The binder, a nanobody, covered a helical surface of a histidine kinase from Gammaproteobacteria, where hydrophobic side chains lay among polar and charged ones. Nothing here was measured: the structures were predicted, and every effect on binding was a computational judgement of the modelled interface.

Target sequence: MSEHQHIDHDALAELRDVMEDEFVILVNTFLQDADDRLEQLRAGAASEDAEEVRKMAHSFKGSCINIGAPELAERCRTAEQRGRYGDLSDIHDCISAIEAELGAVRQELAHFRDG

Starting nanobody: QVQLQESGGGLVQPGGSLRLSCAASGSISSFDSAGWYRQVPGKERELVATISSSGSTRFADSARGRFTISRGNAKNTVYLQMNNLKPEDTAVYYCWSLNIRDGIRLTWGQGTQVTVSS

This is the structural model for those sequences.
């Protein structure tokens, strides 16, 4: 089993075939939105706003599922749960885990977009 | 039917301004992201500007400093403000919207002509 499958290669290959030249719009837009949502998560955590953390993590998770980034989606789910239950004691660890996985996803999406 | 409608194109003198609008209709209740492409006949399409769901913006080098993109909240509308227009800005401008969170869907408008003529 692959331990480093940050993206669903089969799903993305199908999207690339269907979207052709427009696939670049999808990848670049996802990455731009992801950066924005990471910043919003940090802002929510800094203000101790659990509902904001829940909302941003939920939204980010949905995008990650649809782009085919299951590990990133799972880490967003963890942050969403912290916001849902109002327990932000480890939220900065959750956000750091999201940031790290986003870095790996960015590299793989860029290679897939360009390759 | 077409679910995105552009408006605001037309003829303008060099140095002038135009504001393009792109309005969603039908089952599209909001954009995750949106943007504008332009097409000069015989050339490939050029990305002009994008706006994310949170409002961050990016521009092509040819548009930076002259164009602004913004979105209307309640109307599912995206605007492209074009200032200091130049003859090379003459093109058909197409808006697009992209939803990712609720399923991947890229939608294009029909286009609006912008002509900058001295």
């Amino acid at each position: 089993m692959s331990e480093h499958q940050h993206i669903d290669h089969d799903a993305l290959a199908e999207l690339r075939d269907v979207m052709e030249d427009e696939f670049v719009i999808l990848v670049n837009t996802f990455l731009q939105d992801a950066d924005d949502r990471l910043e919003q998560l940090r802002a929510g955590a800094a203000s101790e706003d659990a509902e904001e953390v829940r909302k941003m993590a939920h939204s980010f998770k949905g995008s990650c599922i649809n782009i085919g980034a299951p590990e990133l989606a799972e880490r967003c789910r963890t942050a969403e749960q912290r916001g849902r239950y109002g327990d932000l004691s480890d939220i900065h660890d959750c956000i750091s885990a999201i940031e790290a996985e986003l870095g790996a996803v960015r590299q793989e999406l860029a290679h897939f977009r360009d390759g | 039917q077409v679910q995105l409608q552009e408006s605001g194109g037309g003829l303008v003198q060099p140095g002038g301004s135009l504001r393009l609008s792109c309005a969603a209709s039908g089952s599209i209740s909001s954009f995750d992201s949106a943007g504008w492409y332009r097409q000069v006949p015989g050339k490939e399409r050029e990305l002009v500007a994008t706006i994310s769901s949170s409002g961050s913006t990016r521009f092509a080098d040819s548009a930076r400093g002259r164009f602004t993109i913004s979105r209307g909240n309640a109307k599912n509308t995206v605007y492209l403000q074009m200032n200091n227009l130049k003859p090379e800005d003459t093109a058909v401008y197409y808006c697009w919207s992209l939803n990712i969170r609720d399923g991947i869907r890229l939608t294009w408008g029909q286009g609006t002509q912008v002509t900058v003529s001295s």

Residues were numbered sequentially along each chain, without an antibody numbering scheme. The nanobody's CDR2 faced target Q32, D36 and R37, while its CDR3 reached from target L15 and L26 to S59 and N66. Every mutation was made in the binder, on the best design so far.

## Trial 1: F31I and G103A

With F31I in CDR1 and G103A in CDR3, the design ranked worse. Binder F31 had made no stable contact, and G103 had only grazed target N66. The variant could not be placed reliably, which these sparse contacts did not explain.

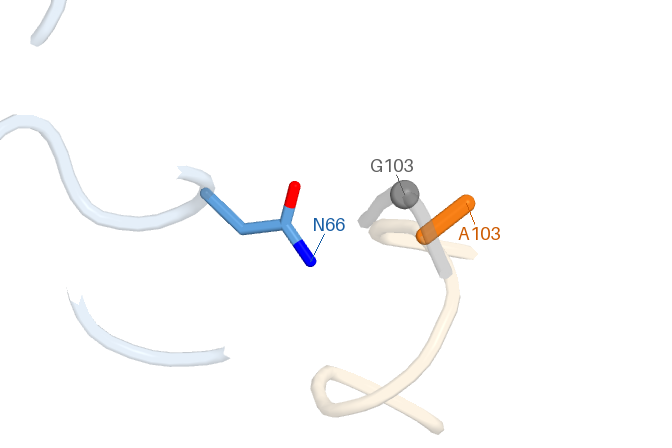
G103A beside target N66, with the old side chain gray, the new one orange and target residues blue. The close-ups each come from a single predicted structure, whose polar contacts are dashed; the text goes by what most predictions agree on, which may be fewer bonds.

## Trial 2: D32Y and S54Q

D32Y and S54Q were expected to reduce affinity sharply. Binder D32 had lacked a steady partner, but S54 had packed against target D36 and hydrogen-bonded to it. A longer glutamine may have overshot that carboxylate, although the binding geometry was too uncertain to tell.

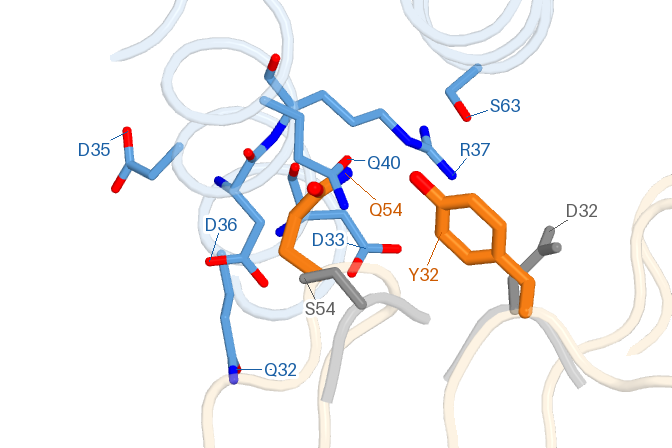
S54Q and D32Y overlaid on the earlier pose, near target Q32, D33, D36 and R37.

## Trial 3: D32V, S56Q and I104L

Combining D32V, S56Q and I104L made the modelled interaction much weaker. Binder S56 had hydrogen-bonded to target Q32 and D36, and I104 had rested on target L15, L26 and N66. Both a polar and a hydrophobic contact site had changed, and no convincing arrangement emerged.

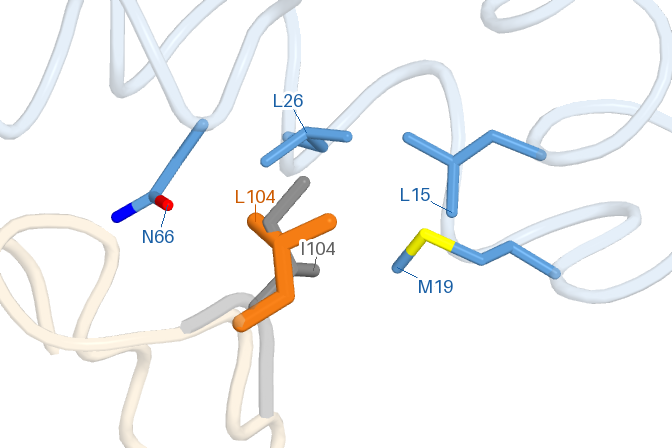
I104L among target L15, M19, L26 and N66.

## Trial 4: S56D and I100V

The predicted effect of S56D with I100V was strongly negative. Aspartate replaced a hydrogen-bond donor with a negative charge beside target D36, while valine shortened a side chain that had packed on target L26, F30 and S63. Either could have contributed to the poorly defined complex.

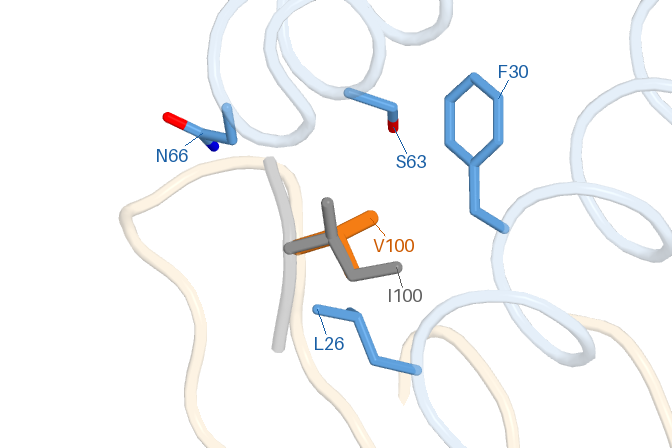
I100V with target L26, F30, S63 and N66.

## Trial 5: W96V, L98Y and R101L

The CDR3 mutations W96V, L98Y and R101L underperformed badly in silico. Binder W96 had covered target I25, L98 had lain on target L26 and T29, and R101 had hydrogen-bonded to target S59. With the packing reshaped and that polar side chain gone, the nanobody's position became uncertain.

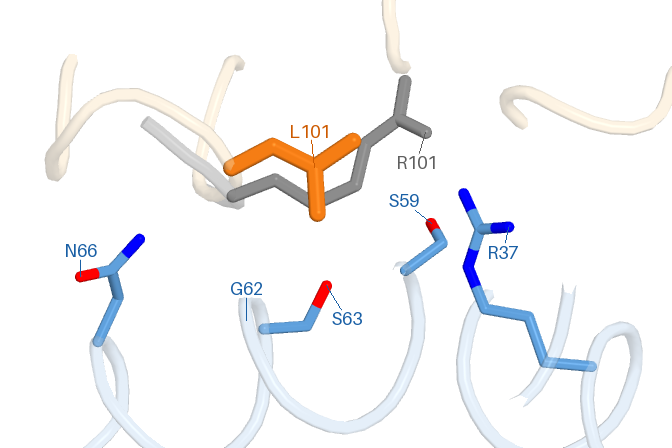
R101L near target R37, S59, S63 and N66.

## Trial 6: S53N and L106A

S53N together with L106A ranked worse. Binder S53 had hydrogen-bonded to target R37, whereas asparagine merely brushed it and D33. The small alanine gave up leucine's packing on target E22 and scarcely reached M19. Elsewhere, binder S56 lost a hydrogen bond to target Q32, and I100 left target L26.

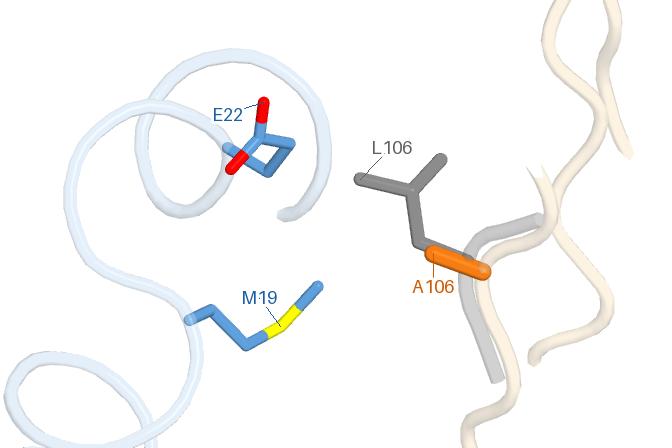
L106A beside target M19 and E22.

## Trial 7: S53K and I104M

The modelled interaction weakened greatly with S53K and I104M. Lysine put a positive charge where serine had bonded to target R37, and flexible methionine replaced the branched isoleucine on target L15 and L26. Repulsion and looser packing were plausible causes, but no dependable structure showed either.

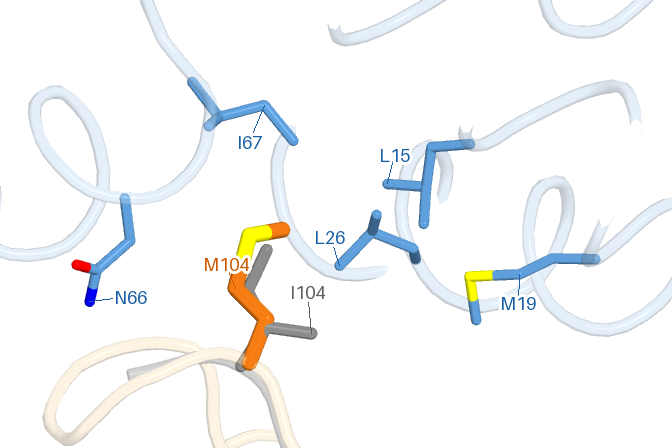
I104M among target L15, M19, L26, N66 and I67.

## Trial 8: T50R, S53A and S56G

T50R, S53A and S56G, all in CDR2, were expected to reduce affinity substantially. The original residues had hydrogen-bonded to target Q32, R37 and D36, and each mutation removed a hydroxyl. Thinning this network may explain why no clear binding mode was found.

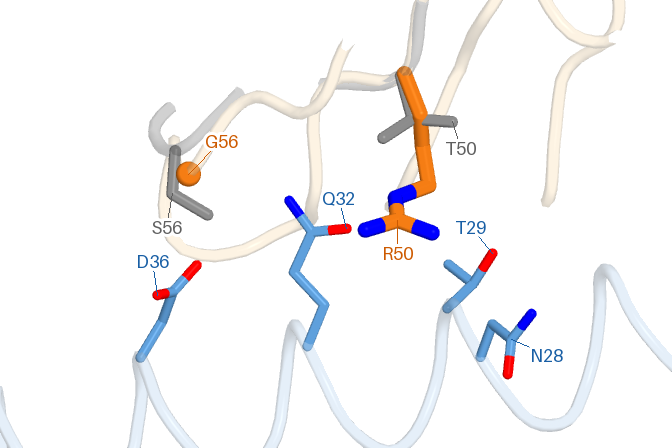
T50R and S56G superposed on the earlier pose, with target N28, T29, Q32 and D36.

## Trial 9: S52G and R101H

S52G and R101H outperformed the starting design in silico, and both were carried forward. Binder R101 had sat close to the like-charged target R37. Histidine kept the bonds to target S59 and N66 and added hydrogen bonds to target D33 and the S59 backbone, so a shorter, largely neutral side chain appeared to suit this site.

Glycine gave up serine's bond to target D36 and its packing on Q32. Binder T50 also lost its bond to target Q32, and I100 exchanged target L26 for D33. The gain belonged to the pair, since neither mutation was tried alone.

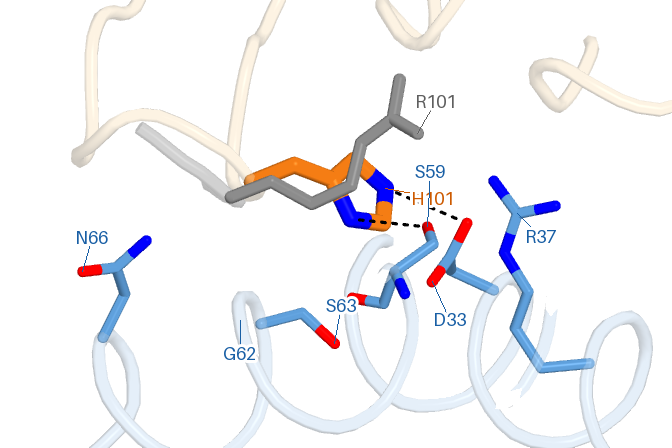
R101H surrounded by target D33, R37, S59, S63 and N66.

## Trial 10: S33L, R58Y and I100Q

S33L, R58Y and I100Q ranked far below the new best design. Binder S33 now only skimmed target T29, R58 lay against target Q32, and I100 packed on target T29, F30, D33 and S63. Polar glutamine may have suited F30 poorly, but the variant's placement was unreliable.

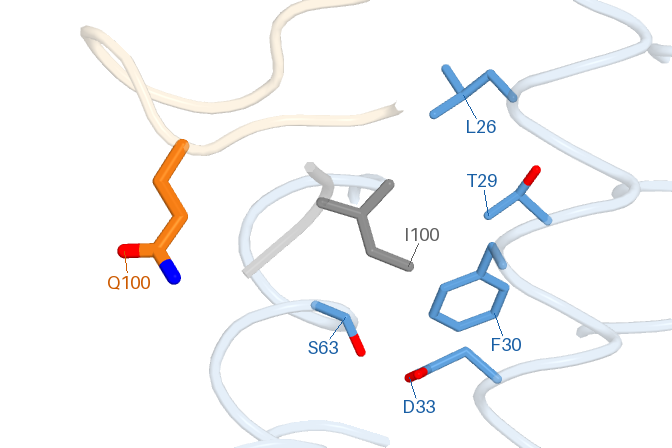
I100Q laid onto the earlier pose, near target T29, F30, D33 and S63.

## Trial 11: S56G, T57W and I104V

For S56G, T57W and I104V, the predicted effect was heavily negative. Glycine lost serine's bonds to target Q32 and D36, and tryptophan found no steady partner. Valine traded target N66 for M19 while staying on L15 and L26. CDR2 loosened more widely, with binder S53 losing its bond to target R37, and binder D32 came near the like-charged target D33.

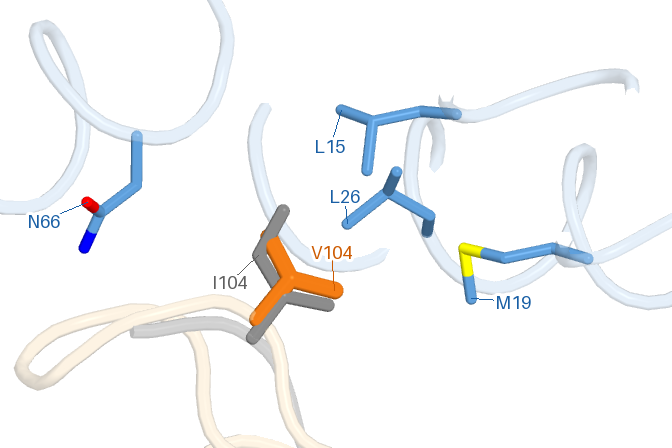
I104V with target L15, M19, L26 and N66.

## Trial 12: F31N and I100P

F31N with I100P gave a far weaker modelled interaction and no trustworthy complex. Binder F31 had by now packed on target R37, and I100 had bonded through its backbone to target N66. Proline lacks an amide hydrogen and constrains the backbone, so it may have distorted this part of CDR3.

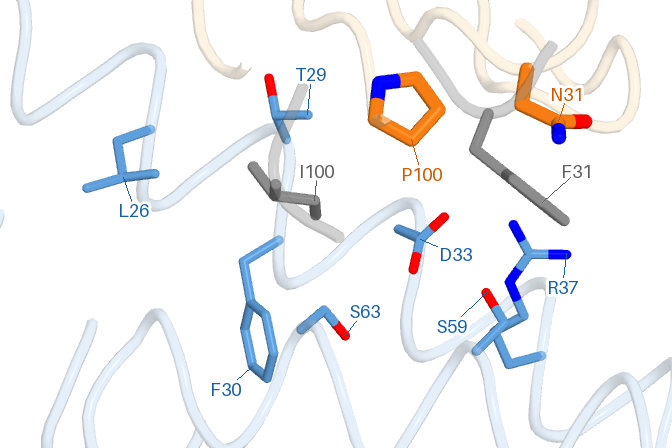
I100P and F31N overlaid on the earlier pose, near target F30, D33, R37 and S63.

## Trial 13: F31L, I51F and D102E

F31L, I51F and D102E were expected to enhance affinity, and all were carried forward. Leucine touched target R37 less than phenylalanine had, while binder positions 51 and 102 remained marginal to target Q32 and N66, respectively. Binder H101, however, gained a hydrogen bond to R37. The benefit may therefore have been indirect, and could not be assigned to one mutation.

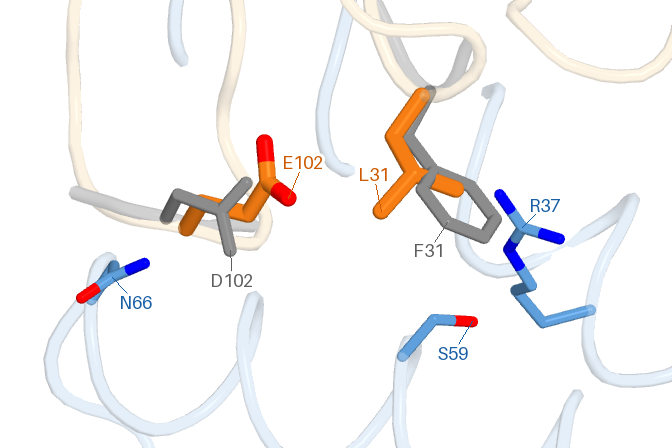
F31L and D102E with target R37, S59 and N66.

## Trial 14: S54R and I104L

Against that design, S54R and I104L underperformed by a wide margin in silico. Arginine packed more extensively and bonded to target Q40, but forfeited serine's bond to target D36 and brought positive charge near target R37. Leucine lacked the contact I104 now made with target M19, and binder H101 lost its backbone bond to target N66.

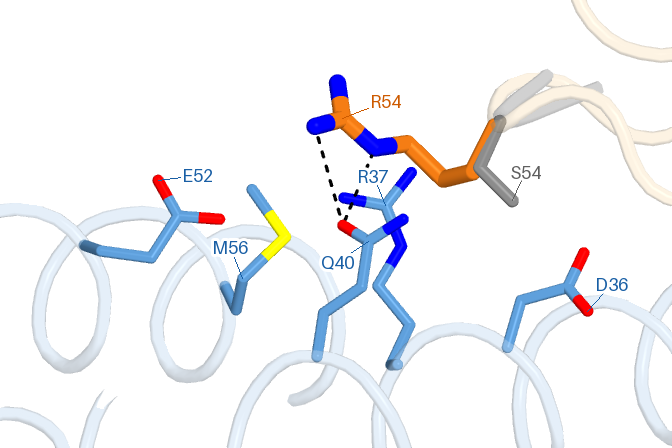
S54R near target D36, R37, Q40 and M56.

## Trial 15: S54D and I104F

S54D and I104F ranked much worse, leaving the binding mode unresolved. Aspartate may have been repelled by target D36, serine's former partner, and a rigid phenyl ring may have fitted poorly among target L15, M19 and L26.

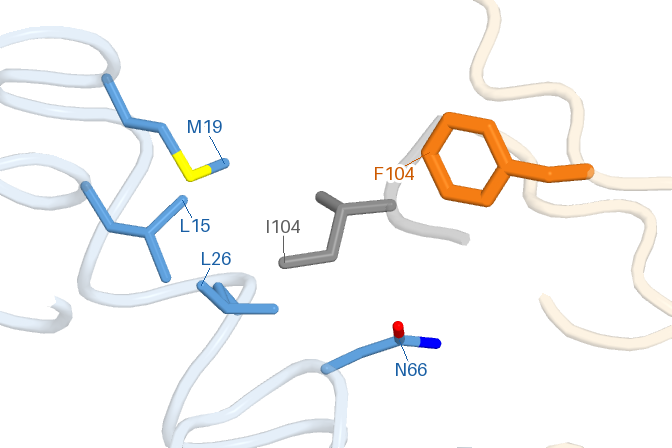
I104F superposed on the earlier pose, among target L15, M19, L26 and N66.

## Trial 16: T57S, E102M and G103A

T57S, E102M and G103A were predicted to reduce affinity markedly. Before and after, binder position 57 only grazed target Q32, as positions 102 and 103 did target N66. Binder H101 lost its bond to the target S59 backbone, hinting at a shift in the loop, but the contacts did not account for so large a decline.

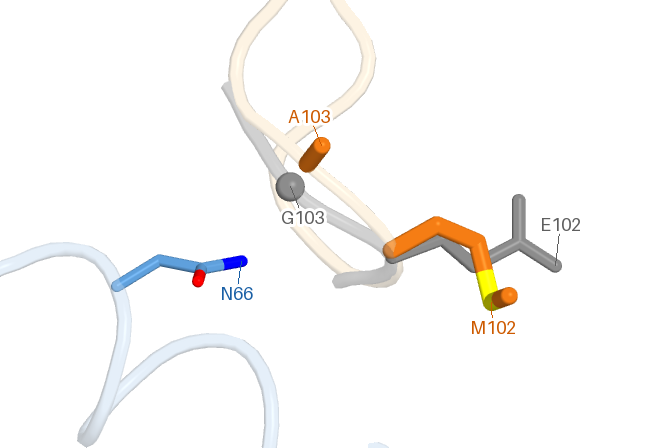
E102M and G103A beside target N66.

## The resulting design

The best design overall came from trial 13 and carried F31L, I51F, S52G, R101H and D102E. It ranked far better than the start, and its interface was predicted with confidence.

Final nanobody: QVQLQESGGGLVQPGGSLRLSCAASGSISSLDSAGWYRQVPGKERELVATFGSSGSTRFADSARGRFTISRGNAKNTVYLQMNNLKPEDTAVYYCWSLNIHEGIRLTWGQGTQVTVSS

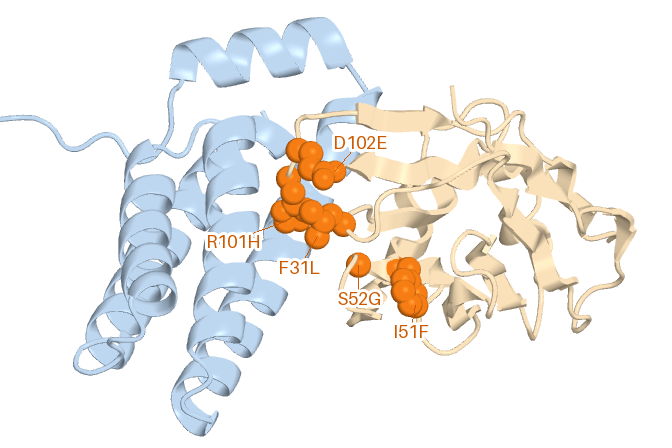
The final complex, with the target pale blue, the binder pale orange and the mutated side chains as orange spheres.

## What the predictions favored

The predictions favored small hydroxyl side chains at binder positions 53, 54 and 56, bonding to target Q32, D33, D36 and R37. In CDR3 they favored hydrophobic packing: W96 and L98 on target I25, I100 on target F30, and I104 on target L15, M19 and L26. Histidine at binder position 101 linked target D33, R37 and S59, while the backbone at 100 and 101 held target N66. The unmutated framework added Y37 and W108 on target I25, and an R45 salt bridge to target D21.

Because mutations always came in groups, the cautions remained inferences. The predictions argued against positive charge near target R37, negative charge near target D36, and replacing binder S53, S54, S56, I100 or I104, since every variant that did so ranked worse. The same held for alanine at binder G103, despite its slight contact with the target.